# Mutating a minibinder against a Propionivibrio Hpt domain-containing protein

The target, an Hpt domain-containing protein from Propionibacterium's unrelated namesake Propionivibrio, or possibly one domain of it: MNAVENARMTNPESRTEQPEGVFAIRNVRAQEALARFAGDRERYAHWLFDFTTHGPAAASQIRQAIANGSHEAAVNLTHALKGRTGMLGMTELHSIALSLEMTLKNGEPAVFWLDELERTAGEMSREILSVLGKDDT

The starting binder, 68 residues long: SYEDMAGINPLSPEGQRFFMRDTIEGVVENLQAKGWDYDKIVQYALDQKLFDFTSEDDIREFIKEAMA

Folding the sequences together gives this model.
Amino acid sequence: MNAVENARMTNPESRTEQPEGVFAIRNVRAQEALARFAGDRERYAHWLFDFTTHGPAAASQIRQAIANGSHEAAVNLTHALKGRTGMLGMTELHSIALSLEMTLKNGEPAVFWLDELERTAGEMSREILSVLGKDDT
Amino acid sequence: SYEDMAGINPLSPEGQRFFMRDTIEGVVENLQAKGWDYDKIVQYALDQKLFDFTSEDDIREFIKEAMA
């Protein structure tokens, strides 16, 4: 008697939110963060996935605000990103956003922390997508 | 009532407020189900630094709104 071993390997799940997978995301303290979401893995995964678009976009918006001379807007955007990454358990990004916020408030050159923010947000987005997103591209 | 968040910049003032309310409301519902009142929920959130990434005034406001 033979068993047909085929379709499961070729039927990838195209859902972008896989709540059970949040514990597999590297560089996210998901167990600690999940308490802030009442243990609701689906809600937490939703906001993690949301970050894959809007986290990197926020880094670009902060750079634009600085280039436009909009200091208060840059500080406010950085503060919001710091809060968001902290709530989501993105400890490295949270620390970078904190450093960027302090740098902006001190009137110091921001390019180093802006570059780190963009790089690390991109890495975070790719990691989230690799775990929660479609895997067959 | 709010519309679907689709298309709203989540880091805009509106988006951030929705995110914080959504997050805090879940915790508040669980603690209310345990019989906790406003003061106890607020003290717990502050003592545990559960939402330490936003101001204490905002935490109090969002908890009050979630319990209304």

The site is mostly helical. On the target, one stretch runs from Ala35, Arg36 and Phe37 through a loop carrying Ala38 and Asp40 to Arg43, His46 and Trp47. Another extends from His54 to Gln61, and a third from Asn76 to Leu88, including Ala80, Gly83, Arg84 and Met87.

All the complexes described here are models, and the binding outcomes are predicted from them rather than measured. Each variant is made from, and compared with, the best design so far, which we call the baseline.

## 1. P10I/F19D

P10I/F19D scores below the starting design. The binder trades a loop proline for isoleucine and an aromatic ring in helix 1 for a short acid. Neither design settles reliably on the target, so contacts cannot explain the difference, and the start remains the baseline.

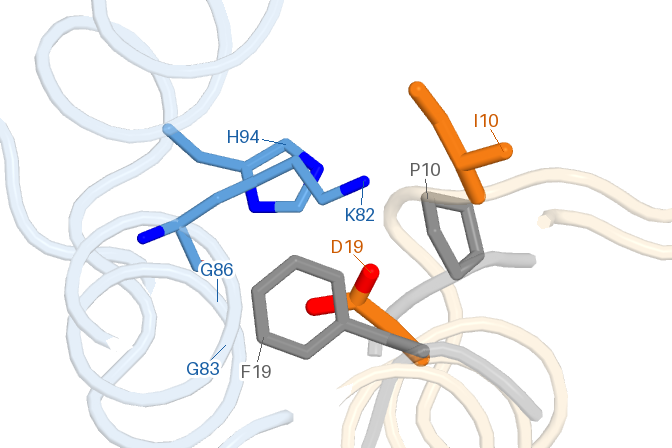
F19D and P10I near target Lys82, Gly83, Gly86 and His94, with the old binder laid onto the new pose, old side chains in gray, new ones in orange and target residues in blue. The close-ups each come from a single predicted structure, whose polar contacts are dashed; some don't hold up in repeat predictions, and the text doesn't count them.

## 2. F19Y

With F19Y alone, computed binding goes down. The mutation adds only a hydroxyl to the helix 1 ring, which may mean that this position prefers a wholly nonpolar side chain. The binder's placement is too uncertain, before and after, to say more.

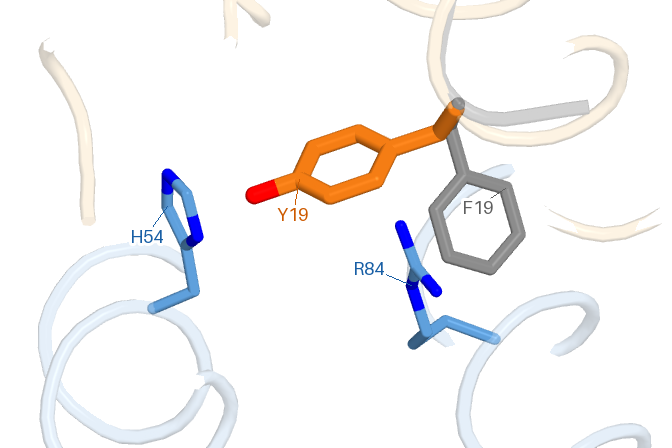
F19Y beside target His54 and Arg84, with the old binder superimposed on the new pose.

## 3. F19E/T23W

F19E/T23W is predicted to be deleterious. It places an acid and a bulky indole about a turn apart on binder helix 1. There is still no trustworthy interface to inspect, and the effects of the two mutations cannot be separated.

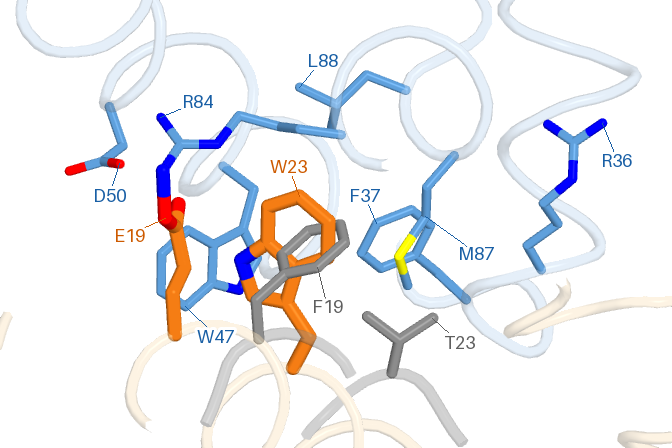
F19E and T23W among target Arg36, Phe37, Trp47, Arg84 and Met87.

## 4. S1N/N30K

S1N/N30K scores far above the start and becomes the baseline. The binder now has a well-defined position, with its Lys30, in helix 1, lying against target Ala38. Asn1, at the binder's N-terminus, makes no lasting contact.

Lysine offers a long aliphatic stem to that alanine, and its charge may suit the neighbourhood of target Asp40. That makes N30K the more plausible contributor, although the pair does not isolate it.

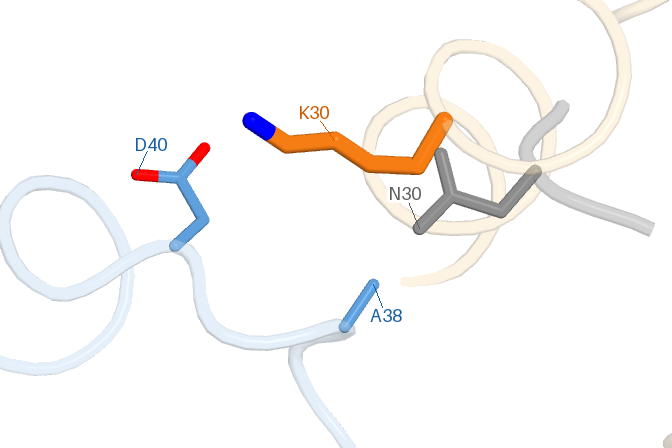
N30K next to target Ala38 and Asp40.

## 5. Y2L/F19Y

Y2L/F19Y sends computed binding sharply down. In the baseline, binder Phe19 nestles among target Phe37, Trp47, Arg84 and Met87, whereas tyrosine keeps only Trp47 and Arg84. In the binder's N-terminal loop, Tyr2 touches target His46 and Trp47, but leucine reaches only His46.

New contacts from binder Leu11 to target Ala58 and from binder Leu50 to target Met87 do not compensate. A hydroxyl probably fits poorly in the largely hydrophobic surroundings of Phe19, consistent with variant 2, though Y2L may share the cost.

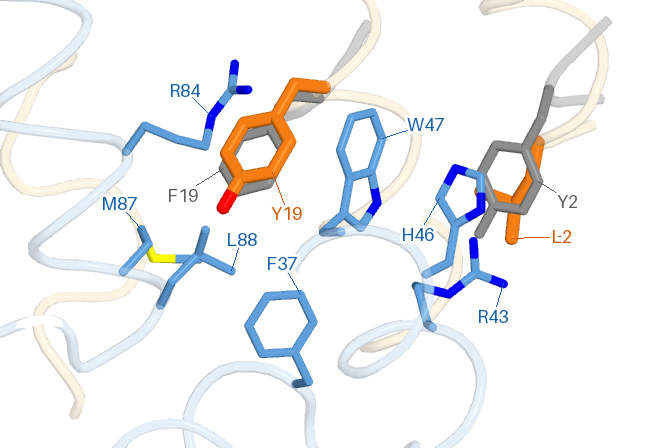
Y2L and F19Y with target Phe37, His46, Trp47, Arg84 and Met87.

## 6. P10A/F19P

P10A/F19P is predicted to be strongly deleterious, and the binder no longer docks convincingly. Its loop residue Pro10 normally rests against target Asp50 and His54, with a backbone hydrogen bond to Arg84. Alanine may loosen that loop, while proline at 19 removes both the aromatic ring and a backbone NH from helix 1. Either could be damaging.

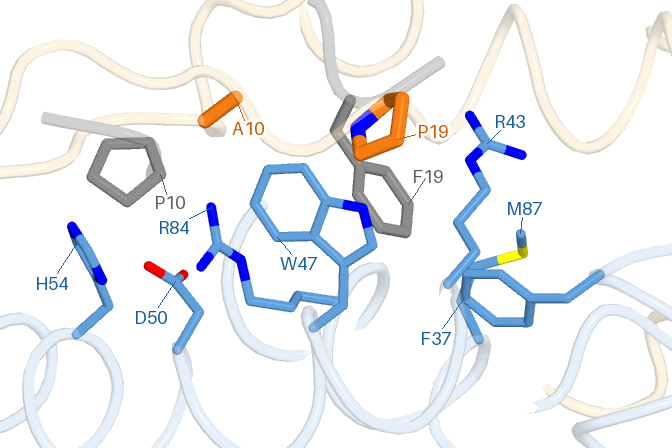
P10A and F19P with target Phe37, Trp47, Asp50, His54 and Arg84.

## 7. D22P/L50W

D22P/L50W falls far below the baseline, leaving the binding mode unresolved. Binder Asp22, in helix 1, lies against target Arg43 and Trp47, forming a salt bridge and a backbone hydrogen bond with the arginine and a hydrogen bond with the tryptophan. Proline gives up the carboxylate and probably distorts the helix. Tryptophan may also be too bulky where the binder's loop residue Leu50 meets target Arg36.

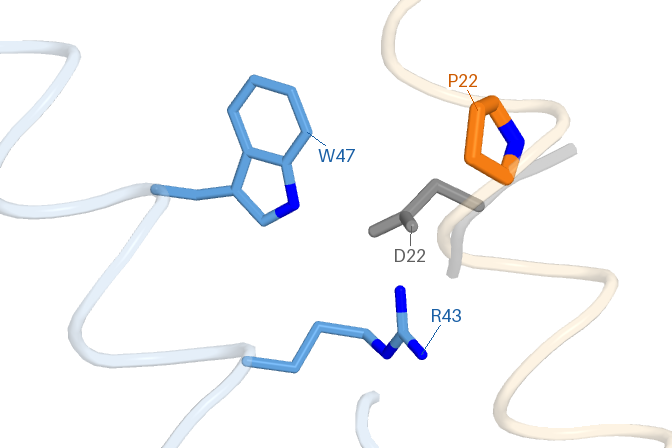
D22P facing target Arg43 and Trp47.

## 8. F19L/F53I

For F19L/F53I, computed binding drops. Binder Leu19 retains target Trp47 and Arg84 but loses Phe37 and Met87. Ile53, in a binder loop, touches target Gly83 and Met87 just as phenylalanine does.

The changes spread further: target Arg84 loses its hydrogen bonds with binder Pro10 and Gln16 and its contact with Leu11. Meanwhile binder Leu11 gains target Ala58, and binder Glu29 forms a salt bridge with target Arg43. Hydrophobicity alone seems not to replace the rings, though this variant cannot say which ring matters more.

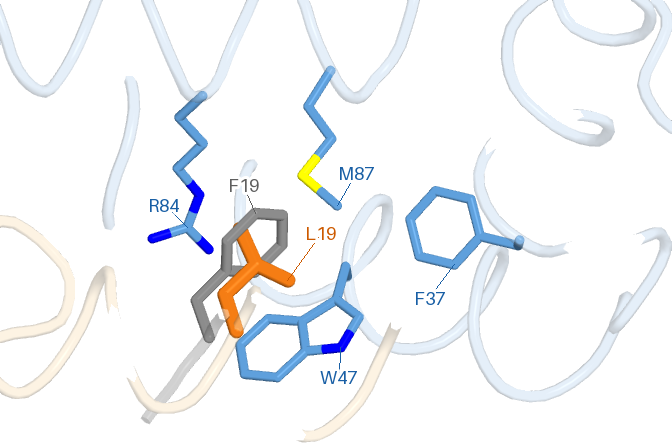
F19L surrounded by target Phe37, Trp47, Arg84 and Met87.

## 9. Y2T/L11E

Y2T/L11E carries a large predicted penalty. Binder Thr2 loses the tyrosine's hold on target His46 and Trp47. The binder's loop residue Leu11 lies against target Ala80, Leu81 and Arg84, while glutamate touches only Ala58. Hydrogen bonds from binder Asn9 to target Gln61 and from binder Gln16 to target Arg84 also disappear. Both mutations remove nonpolar surface, which probably unseats this end of the binder.

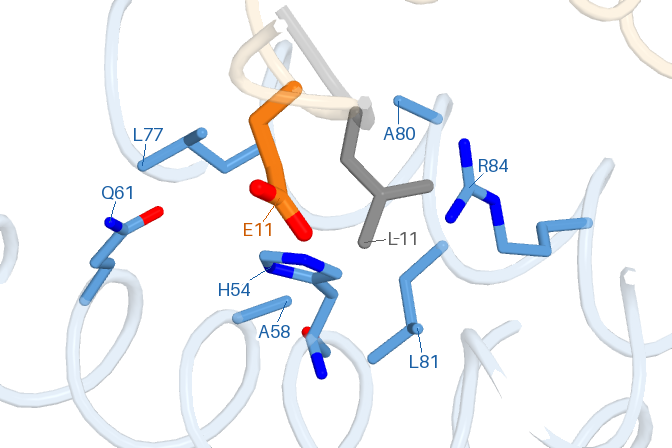
L11E among target His54, Ala58, Gln61, Ala80, Leu81 and Arg84.

## 10. G26D

G26D scores far below the baseline and has no dependable docking position. Gly26, in binder helix 1, only grazes target Ala38 and Arg43. An aspartate might seem a good partner for that arginine, but the likelier reading is that the helix passes too close to accommodate it. Repulsion from target Asp40 could add to the cost.

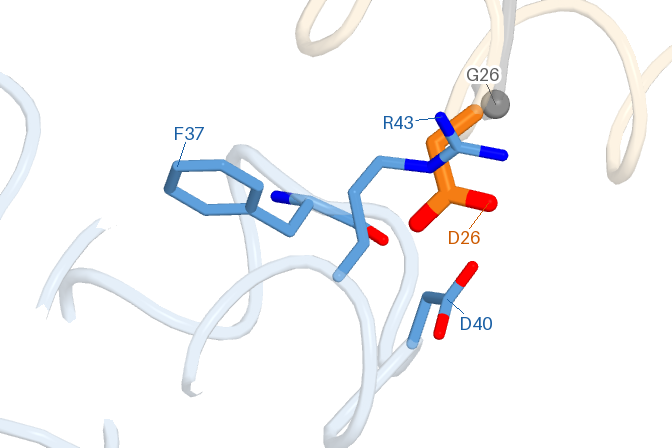
G26D near target Phe37, Asp40 and Arg43, with the variant laid onto the earlier design's pose.

## 11. F19I

F19I alone is predicted to be highly deleterious, and the modelled interface becomes unreliable. Isoleucine is hydrophobic, but it is shorter than phenylalanine and branches near the backbone. It presumably cannot fill the space between target Phe37, Trp47, Arg84 and Met87 as the flat ring does. With no second mutation involved, this points to shape as a requirement at binder position 19.

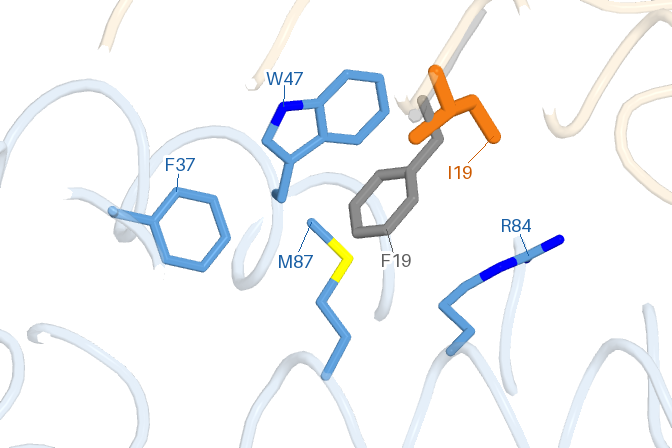
F19I with target Phe37, Trp47, Arg84 and Met87.

## 12. P10S/Q16P

With P10S/Q16P, computed binding falls steeply and the binder's placement becomes uncertain. In the baseline, both binder residues hydrogen-bond to target Arg84, Pro10 through its backbone, and Gln16 also touches target Ala80. Freeing the loop while putting a proline into helix 1 may disturb the backbone that presents these groups.

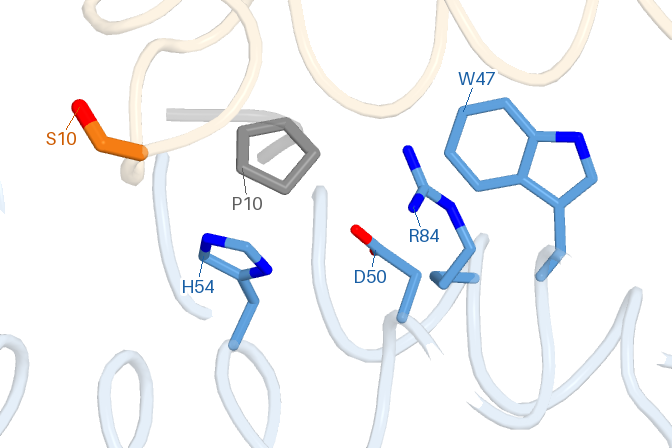
P10S near target Trp47, Asp50, His54 and Arg84, with the variant superimposed on the earlier design's pose.

## 13. K40Q

K40Q is predicted to be strongly beneficial and joins S1N/N30K in the baseline. Neither lysine nor glutamine at this position in binder helix 2 holds a contact with the target. The gains appear elsewhere: binder Glu29 forms a salt bridge with target Arg43, and binder Tyr44 and Gln48 meet target Ala38 and Ala35, respectively. Removing a charge might alter how the helices settle, but the contacts do not reveal the mechanism.

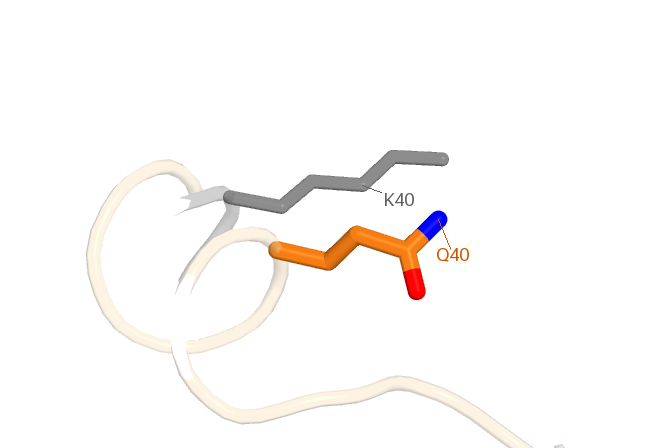
K40Q, with no target residue close enough to be drawn.

## 14. D22H/Y44M

D22H/Y44M scores far below the new baseline. Binder His22 still hydrogen-bonds to target Arg43 and Trp47, but the salt bridge is gone. In binder helix 2, Met44 keeps target Ala38 and adds Arg36, yet lacks the tyrosine's hydrogen bond to the Ala35 backbone. Binder Gln48 loses its contact with that alanine too.

Both replacements still touch the target, so the penalty plausibly comes from losing specific polar groups: the carboxylate, the hydroxyl or both.

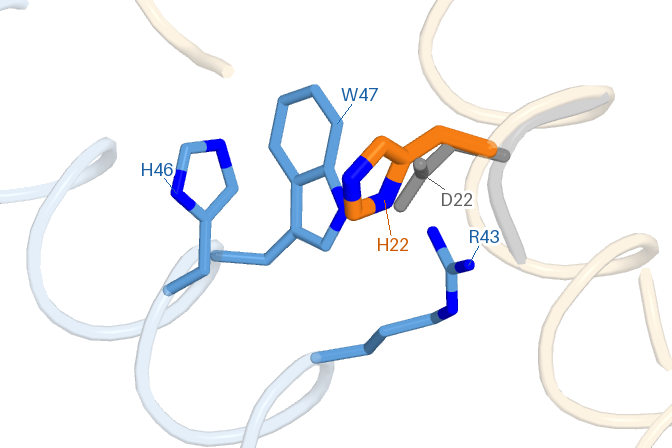
D22H beside target Arg43, His46 and Trp47.

## 15. Q16Y/T23V

With Q16Y/T23V, computed binding goes up, and both helix 1 mutations are carried forward. Binder Tyr16 exchanges glutamine's hydrogen bond to target Arg84 for packing across Ala80, Gly83 and Arg84. Alanine and glycine leave a shallow helical surface on which a ring can lie.

Binder Val23 touches target Phe37 and Met87 just as threonine does, but offers these nonpolar neighbours a methyl in place of a hydroxyl. Binder Leu11 also gains target Ala57. Either mutation could account for the improvement.

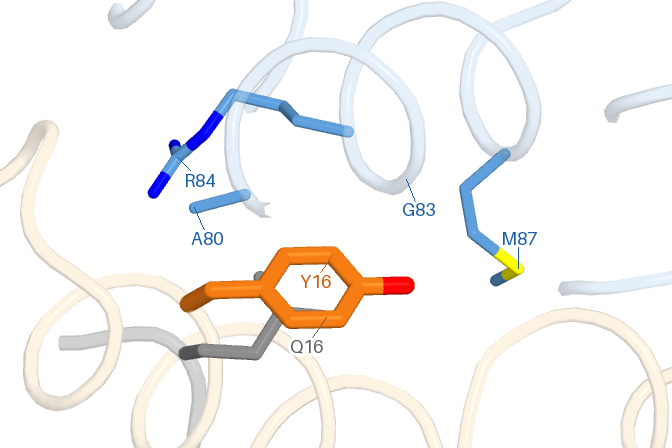
Q16Y alongside target Ala80, Gly83, Arg84 and Met87.

## 16. Y2N/D22Y

Y2N/D22Y is predicted to be severely deleterious, with no clear binding mode left. The binder loses the ring with which Tyr2 meets target His46, along with the Asp22 charge that pairs with target Arg43. Tyrosine may also crowd target Trp47. This agrees with variants 7 and 14 in favouring aspartate at 22, although each includes a second mutation.

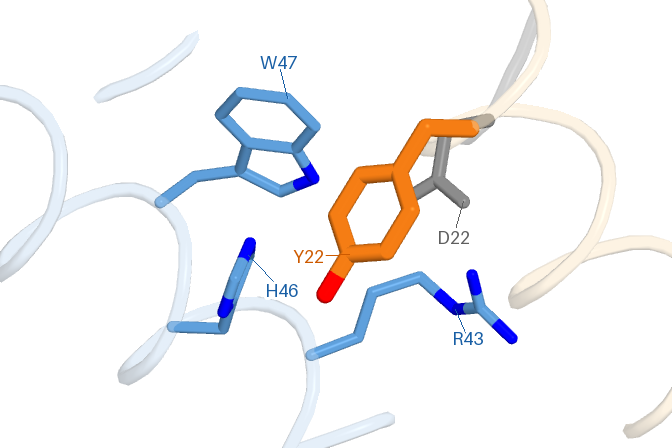
D22Y near target Arg43, His46 and Trp47, with the variant laid onto the earlier design's pose.

## 17. F53I

F53I on its own scores below the baseline. Binder Phe53 now spans target Arg36, Gly83, Gly86 and Met87, while isoleucine reaches only Gly83. Binder Val23 also loses target Met87. A broad ring appears to cover this glycine-rich surface better than a branched chain, so F53I may also contribute to the drop in variant 8.

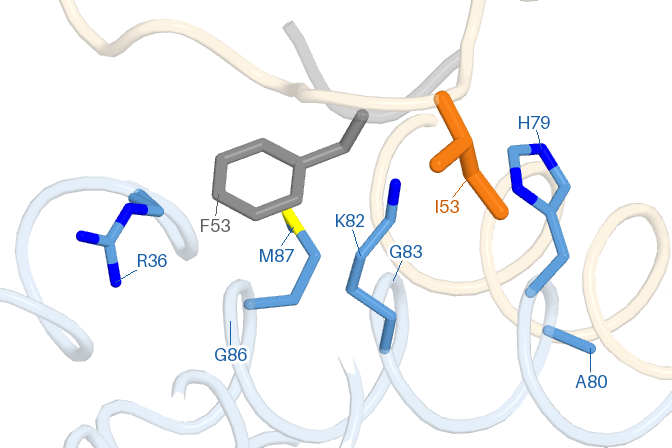
F53I with target Arg36, Gly83, Gly86 and Met87.

## 18. F18L/V23P

F18L/V23P lowers computed binding greatly, and the binder cannot be placed with confidence. In the baseline, binder Phe18 leans on target Trp47, and binder Val23 on target Phe37 and Met87. Proline in the middle of helix 1 probably disrupts the main binding face, though losing the ring at 18 may also matter.

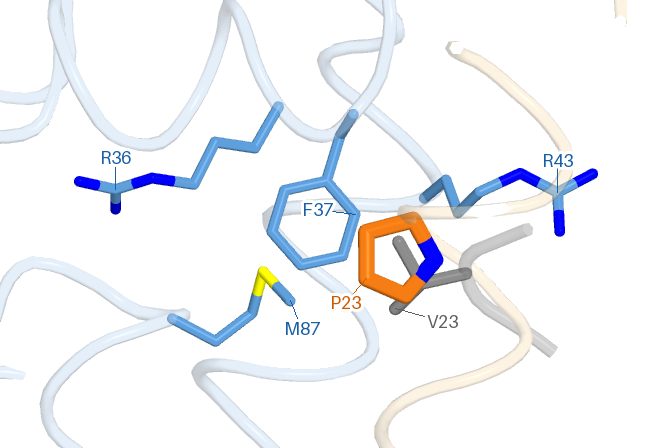
V23P among target Arg36, Phe37, Arg43 and Met87.

## The resulting design

The best design is variant 15, which carries S1N/Q16Y/T23V/N30K/K40Q. Its predicted binding is far above that of the start, and its interface is modelled with confidence.

Its sequence: NYEDMAGINPLSPEGYRFFMRDVIEGVVEKLQAKGWDYDQIVQYALDQKLFDFTSEDDIREFIKEAMA

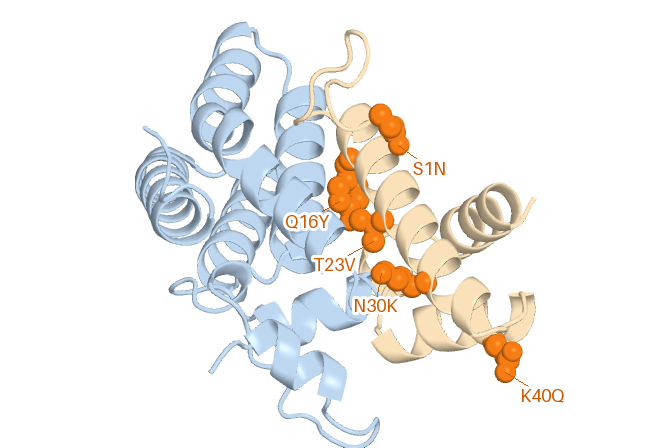
The whole final complex, with the target in pale blue, the binder in pale orange and the side chains that differ from the start as orange spheres.

## What this target wants from a binder

The predictions favour an intact helix presenting a hydrophobic face to target Phe37, Trp47 and Met87. At its centre is binder Phe19, which also reaches target Arg84 and Leu88 in the final model; every variant that replaces it scores lower. Around it, the favoured binder has an aromatic ring at 18, a small nonpolar residue at 23 and glycine at 26. Its Asp22 engages target Arg43 and Trp47, with binder Glu29 also pairing with the arginine.

At the edges, the models favour binder rings at 16 and 53 over the shallow surface around target Gly83, and binder Lys30 and Tyr44 against target Ala38, with the tyrosine hydrogen-bonded to the target backbone at Ala35. The binder's Tyr2, Pro10 and Leu11 extend the interface towards target His46, His54 and Ala58. Apart from Phe53, these edge preferences rest on paired mutations and are less certain, as are those at 18, 22 and 23. Away from the interface, glutamine is clearly preferred to lysine at binder position 40.

The predictions argue against new prolines in the binding helix, acids at binder positions 11, 19 or 26, aliphatic substitutes for the interface rings, and giving up the charge at 22.